# Fitting a minibinder to thiol peroxidase

The binder covers a patch of thiol peroxidase made mostly of loops, where exposed hydrophobic side chains lie among polar and charged ones. The binder, 74 residues long, meets this surface mainly with its first and fourth helices.

Target sequence: MSHRTVNFKGNPVPLEGPELKPGDTAPNFRLQQNAADGLGDATLDDFAGKTLLISVVPSLDTSVCAQQTRTFNQKAAQLPDNVAVLTVSMDLPFAQARFCGTEHIDRIKVLSDHRTADFGRAYGLLIAEGPLQRILARAVFVVGPDRKIKYVEYVPEITQEPNYDAALAAVA

Starting binder: DEFEDPAEANRAFSLWLLDGDDEAFRRFLAEINRYFGRRFTREEIRGMSGDALWDILYELADLVEARQRRRRRQ

Every structure and binding effect described here is a computational prediction, not a measurement. Each trial is compared with the reference, the best design so far, which at first is the starting binder.

## Trial 1: D19E and S49N

Q: Which way does affinity move with D19E and S49N?

A: Upward, by prediction, and this design becomes the reference. Binder D19, in helix 1, rests against target T62. The longer E19 keeps that contact and adds hydrogen bonds to the side chain and backbone of target S63. Binder loop residue 49 only grazes the target as either serine or asparagine. Glutamate's reach is the likelier explanation, though neither replacement is tested alone.

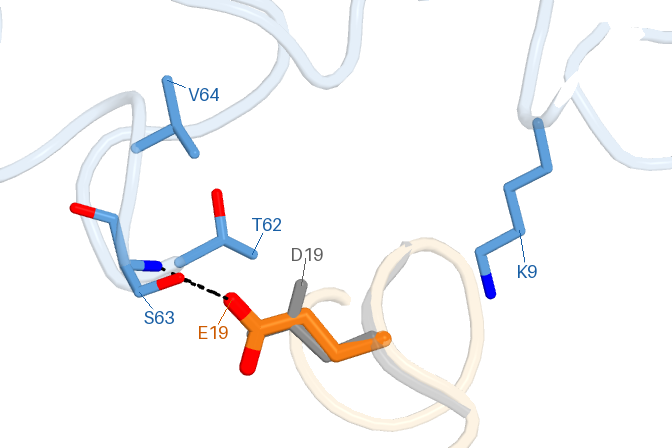
D19E near target K9, T62, S63 and V64, with the old side chain gray, the new one orange and target residues blue. In every panel, a dashed line is a polar contact in that particular model; some don't hold up in repeat predictions, and the text doesn't count them.

## Trial 2: D5S

Q: Would swapping the reference for the D5S variant improve binding?

A: No, the predicted change is lateral, and the reference stays. Binder D5, in the loop before helix 1, forms a salt bridge with target R98, while serine makes no lasting contact. Exposed charge pairs compete with water, which may explain why this one is dispensable.

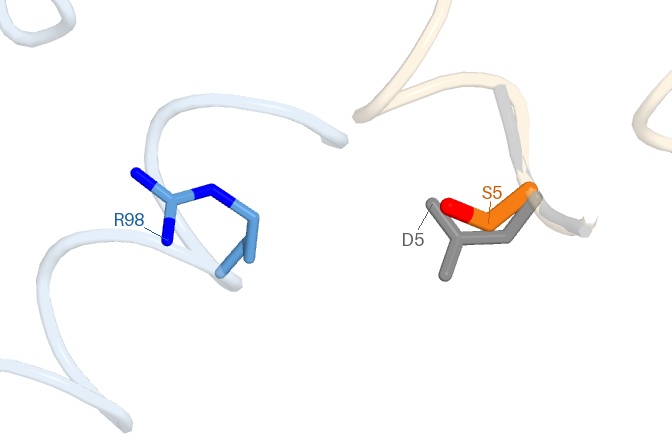
D5S beside target R98.

## Trial 3: N10F and S14G

Q: Is the binder improved by N10F and S14G?

A: It appears not; predicted binding is far worse, and both are dropped. In helix 1, binder N10 hydrogen-bonds to target D91 and the L92 backbone, and binder S14 to target S59. The variant cannot be placed reliably. Neither new side chain can form those bonds, and glycine tends to loosen helices, so either could be responsible.

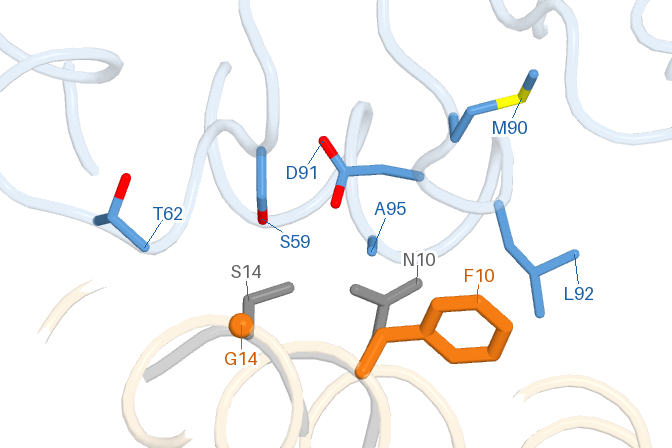
N10F and S14G with target S59, D91, L92 and A95.

## Trial 4: L15I and L17Y

Q: What effect do L15I and L17Y have on affinity?

A: Predicted affinity falls steeply, so the reference stands. In helix 1, binder L15 touches target T62, and binder L17 nestles among target P131, L132 and I135. The variant's position is uncertain. Tyrosine may be too bulky for that hydrophobic cluster, but isoleucine's branching near the backbone could also contribute.

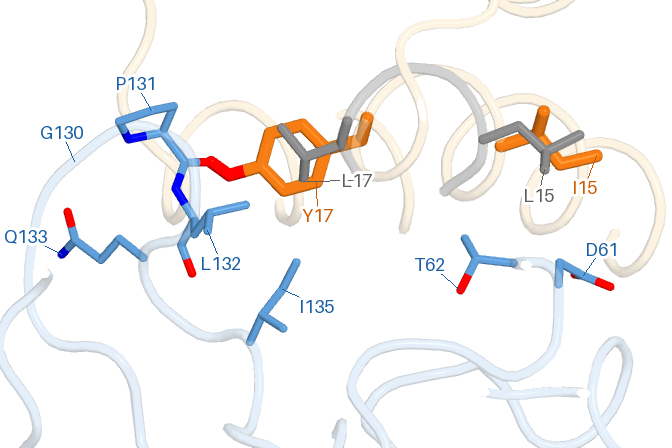
L15I and L17Y with target T62, P131, L132 and I135.

## Trial 5: R11N and G50M

Q: In which direction do R11N and G50M shift affinity?

A: Far downward in the prediction, and neither is kept. Binder R11, in helix 1, forms a salt bridge with target D61. Binder G50, in helix 4, makes a backbone-to-backbone hydrogen bond with target G130. No dependable binding mode emerges. Asparagine gives up the charge, and methionine may crowd the close backbone approach.

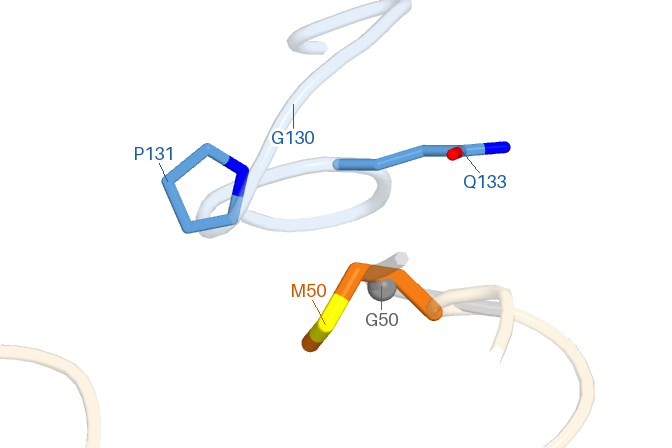
G50M near target G130, P131 and Q133.

## Trial 6: L53Y

Q: Would the L53Y variant make a better hit than the reference?

A: No, it is a predicted setback and is discarded. Binder L53, in helix 4, sits against target P131, which tyrosine only brushes. Binder W54 and Y58 gain contacts, apparently without compensating. Leucine seems to fit this proline better than the larger ring does.

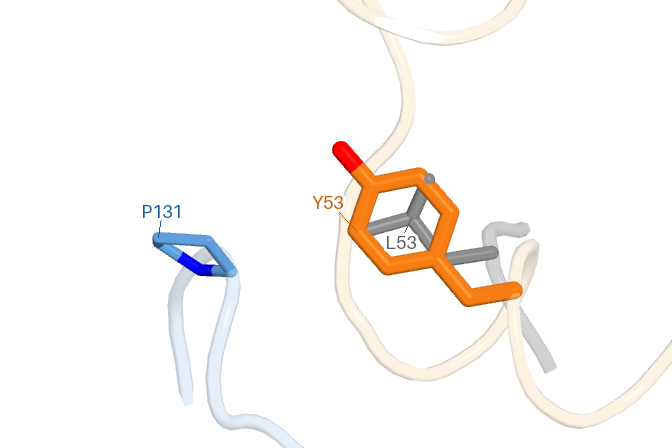
L53Y beside target P131.

## Trial 7: D5E and G50F

Q: Do D5E and G50F improve the binder?

A: It appears not; modelled binding worsens greatly, and the reference holds. Binder D5 pairs with target R98, and binder G50 bonds to the target G130 backbone, but the variant has no trustworthy placement. Since position 5 tolerates serine and glutamate preserves its charge, the bulky phenylalanine is the stronger suspect.

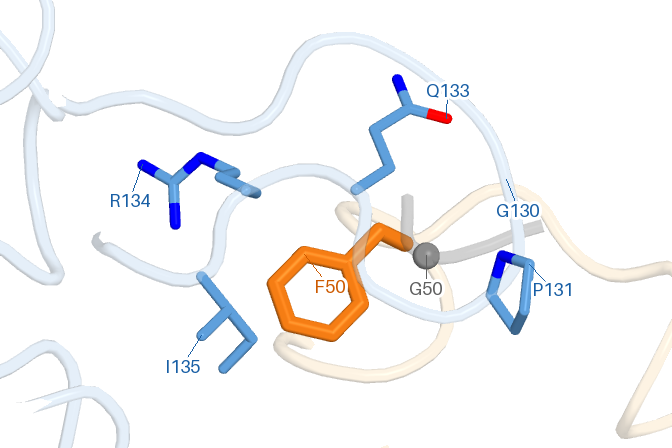
G50F near target G130, P131, Q133, R134 and I135.

## Trial 8: E8D and W54E

Q: How do E8D and W54E affect affinity?

A: Predicted affinity decreases, and both are set aside. In helix 1, binder E8 hardly reaches target R98, whereas D8 forms a salt bridge with it. In helix 4, binder W54 lies against target M90, R134 and I135, while E54 keeps only R134, adding a salt bridge. Binder R11 also loses its bridge to target D61, and binder L53 its contact with target P131. The new charge pairs apparently fail to offset these losses.

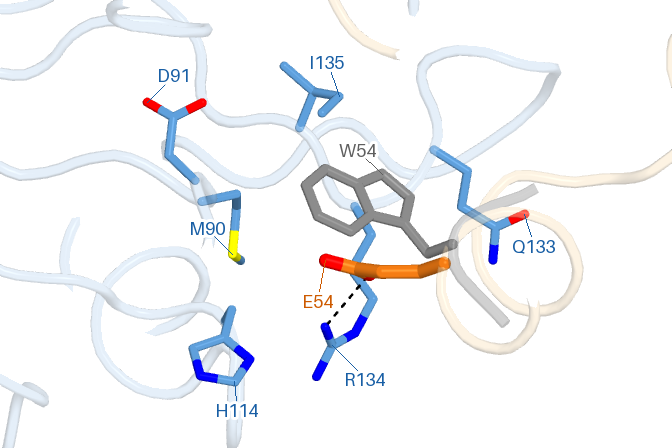
W54E with target M90, R134 and I135.

## Trial 9: D5Q and E19L

Q: Where does affinity go with D5Q and E19L?

A: Sharply down, as computed, so neither carries forward. The reference links binder D5 to target R98 and binder E19 to target S63; the variant's docking is unresolved. Losing the R98 bridge costs little in trial 2, so suspicion falls on leucine, whose side chain cannot hydrogen-bond to S63.

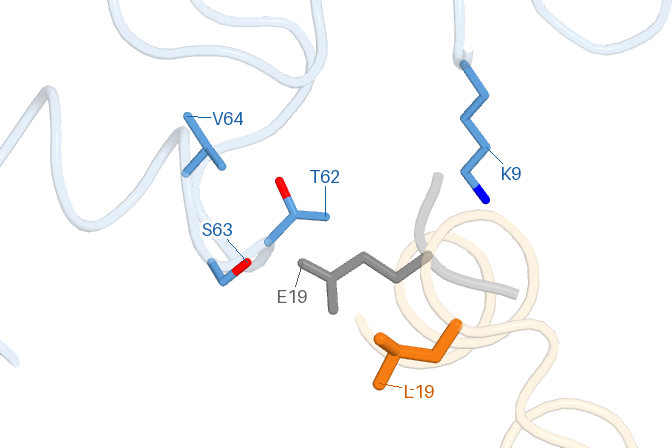
E19L, overlaid on the reference's pose, near target T62 and S63.

## Trial 10: R11P

Q: Would replacing the reference with the R11P variant improve binding?

A: No, it is a large predicted setback, and arginine stays. Binder R11 leans on target D61 and pairs with its charge, while the proline variant finds no convincing position. Proline removes that charge and lacks the backbone NH a helix needs, so it may distort helix 1 itself.

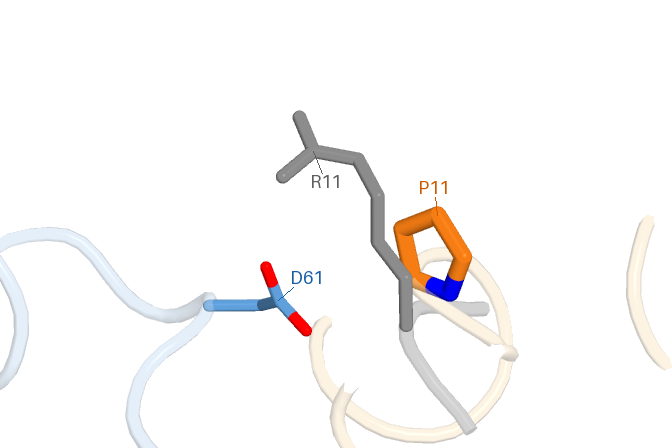
R11P, overlaid on the reference's pose, beside target D61.

## Trial 11: D51E and D62M

Q: Is the binder improved by D51E and D62M?

A: It appears so in the prediction, and this becomes the reference. Both lie in helix 4. Binder D51 hydrogen-bonds to target Q133 and forms a salt bridge with target R134; E51 loses the bridge but stays against Q133, with a backbone hydrogen bond. Binder D62 has no stable contact, whereas M62 reaches target F94. Binder Y58 loses its hold on target L92 and the H114 backbone. Methionine against an aromatic ring is a plausible gain, but the credit cannot be divided.

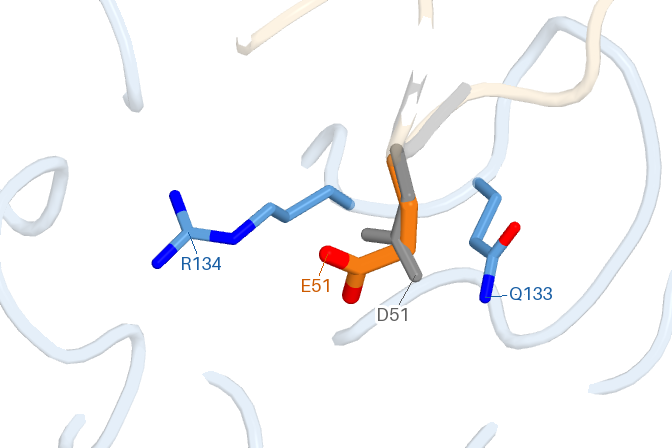
D51E beside target Q133 and R134.

## Trial 12: L17K and L18H

Q: What do L17K and L18H do to affinity?

A: Modelled affinity drops heavily, and both leucines remain. Binder L17 fits against target P131, L132 and I135, and binder L18 against target F8, P58 and T62. The variant's arrangement is in doubt. Charged or polar side chains probably suit these largely hydrophobic spots poorly.

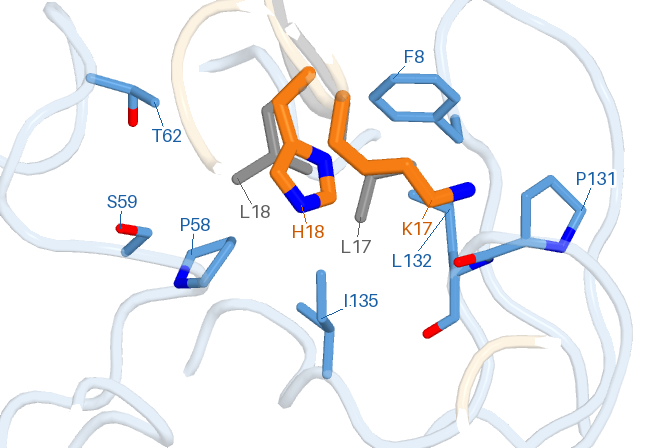
L17K and L18H, overlaid on the reference's pose, with target F8, P58, P131, L132 and I135.

## Trial 13: L15H and E19T

Q: Which way do L15H and E19T move affinity?

A: Steeply downward, by prediction, leaving the reference unchanged. Binder L15 now only skims target D61 and T62, while binder E19 bonds to target S63. The variant cannot be positioned with certainty. Threonine may be too short to reach S63, though histidine could share the blame.

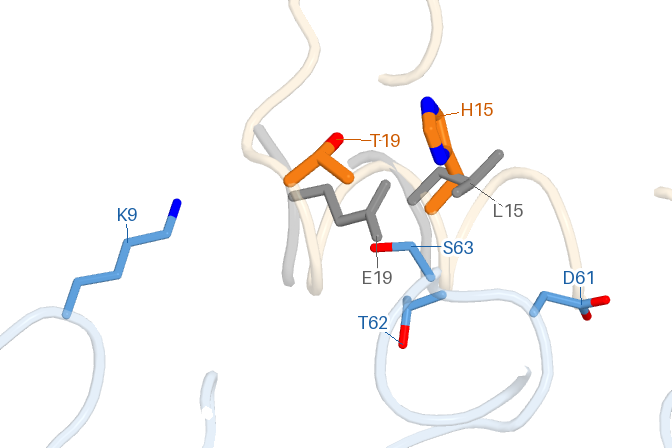
L15H and E19T, overlaid on the reference's pose, near target D61, T62 and S63.

## Trial 14: W54Q

Q: Would trading the reference for the W54Q variant improve the hit?

A: Yes, an improvement is predicted, and it becomes the reference. Binder Q54 gives up tryptophan's contacts with target M90 and I135 but stays against target R134, hydrogen-bonding to its side chain and backbone. Binder N49 now bonds to target Q133, and binder E51 shifts toward R134. Unlike the glutamate of trial 8, a neutral amide can both donate and accept hydrogen bonds. That may explain the difference, although other residues also differ between those designs.

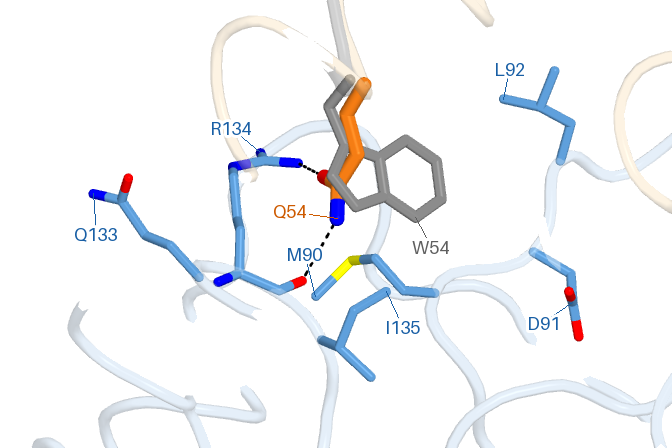
W54Q with target M90, Q133, R134 and I135.

## Trial 15: E8D and R69E

Q: Do E8D and R69E make the binder better?

A: It appears not; predicted binding stays about level, and neither is adopted. Binder position 8 goes from no lasting contact to a salt bridge with target R98. Binder position 69, in helix 4, has no steady partner either way. As in trial 2, pairing with R98 seems to matter little.

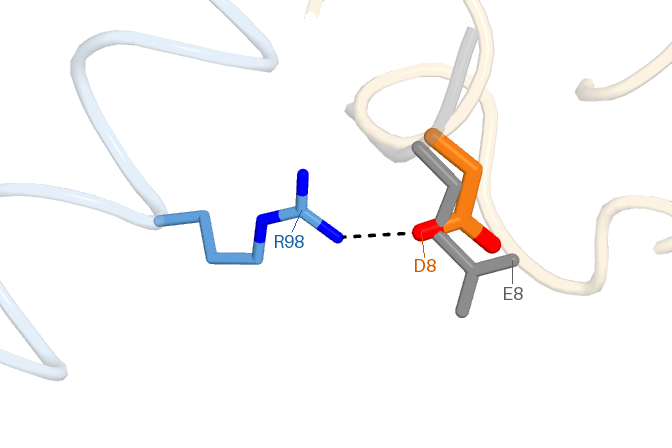
E8D beside target R98.

## Trial 16: E59D

Q: What is the effect of E59D on affinity?

A: No discernible effect is predicted, and the reference stays. Binder position 59, in helix 4, makes no stable target contact with either acid, so shortening it probably leaves the interface undisturbed.

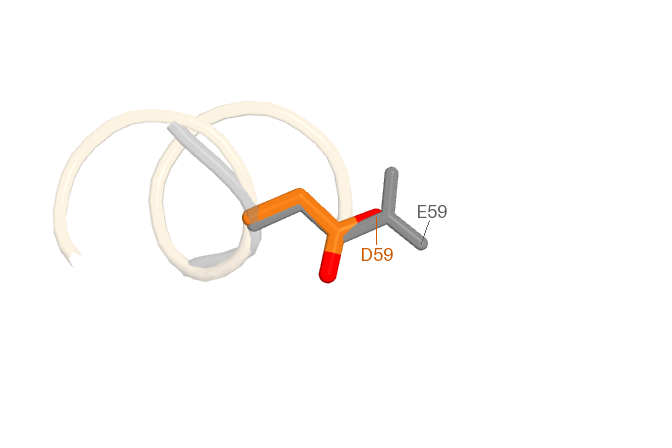
E59D, with no target residue close enough to be drawn.

## The resulting design

The best design comes from trial 14 and carries D19E, S49N, D51E, W54Q and D62M. Its predicted binding is far better than the starting binder's, and its interface is modelled with confidence.

Final binder: DEFEDPAEANRAFSLWLLEGDDEAFRRFLAEINRYFGRRFTREEIRGMNGEALQDILYELAMLVEARQRRRRRQ

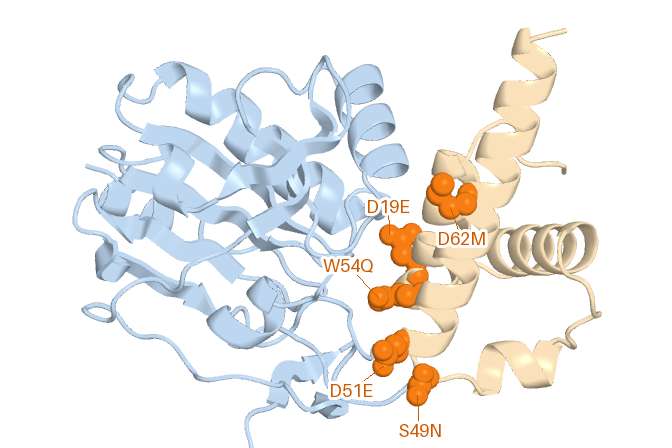
The whole final complex, with the target pale blue, the binder pale orange and side chains that differ from the start as orange spheres.

## What this target wants

On binder helix 1, the predictions favor leucines at 17 and 18 for the hydrophobic spots around target L132 and F8. They also favor hydrogen-bonding side chains: N10 for target D91, S14 for target S59, and the long E19 for target S63. Binder R11 stays against target D61. Most of this evidence comes from paired replacements, so individual contributions remain uncertain.

On binder helix 4, they favor glycine at 50 beside target G130, leucine at 53 against target P131, and glutamine at 54 for target R134. Binder M62 joins P6, A7, A61 and E65 around target F94, while N49 and E51 meet target Q133 and R134.

The predictions argue against proline at binder position 11 and tyrosine at 53. More tentatively, they disfavor bulk at 50, an acid at 54, large or polar substitutes at 17 and 18, and losing the hydrogen bonds at 10, 14 and 19. Salt bridges to target R98 appear to offer little.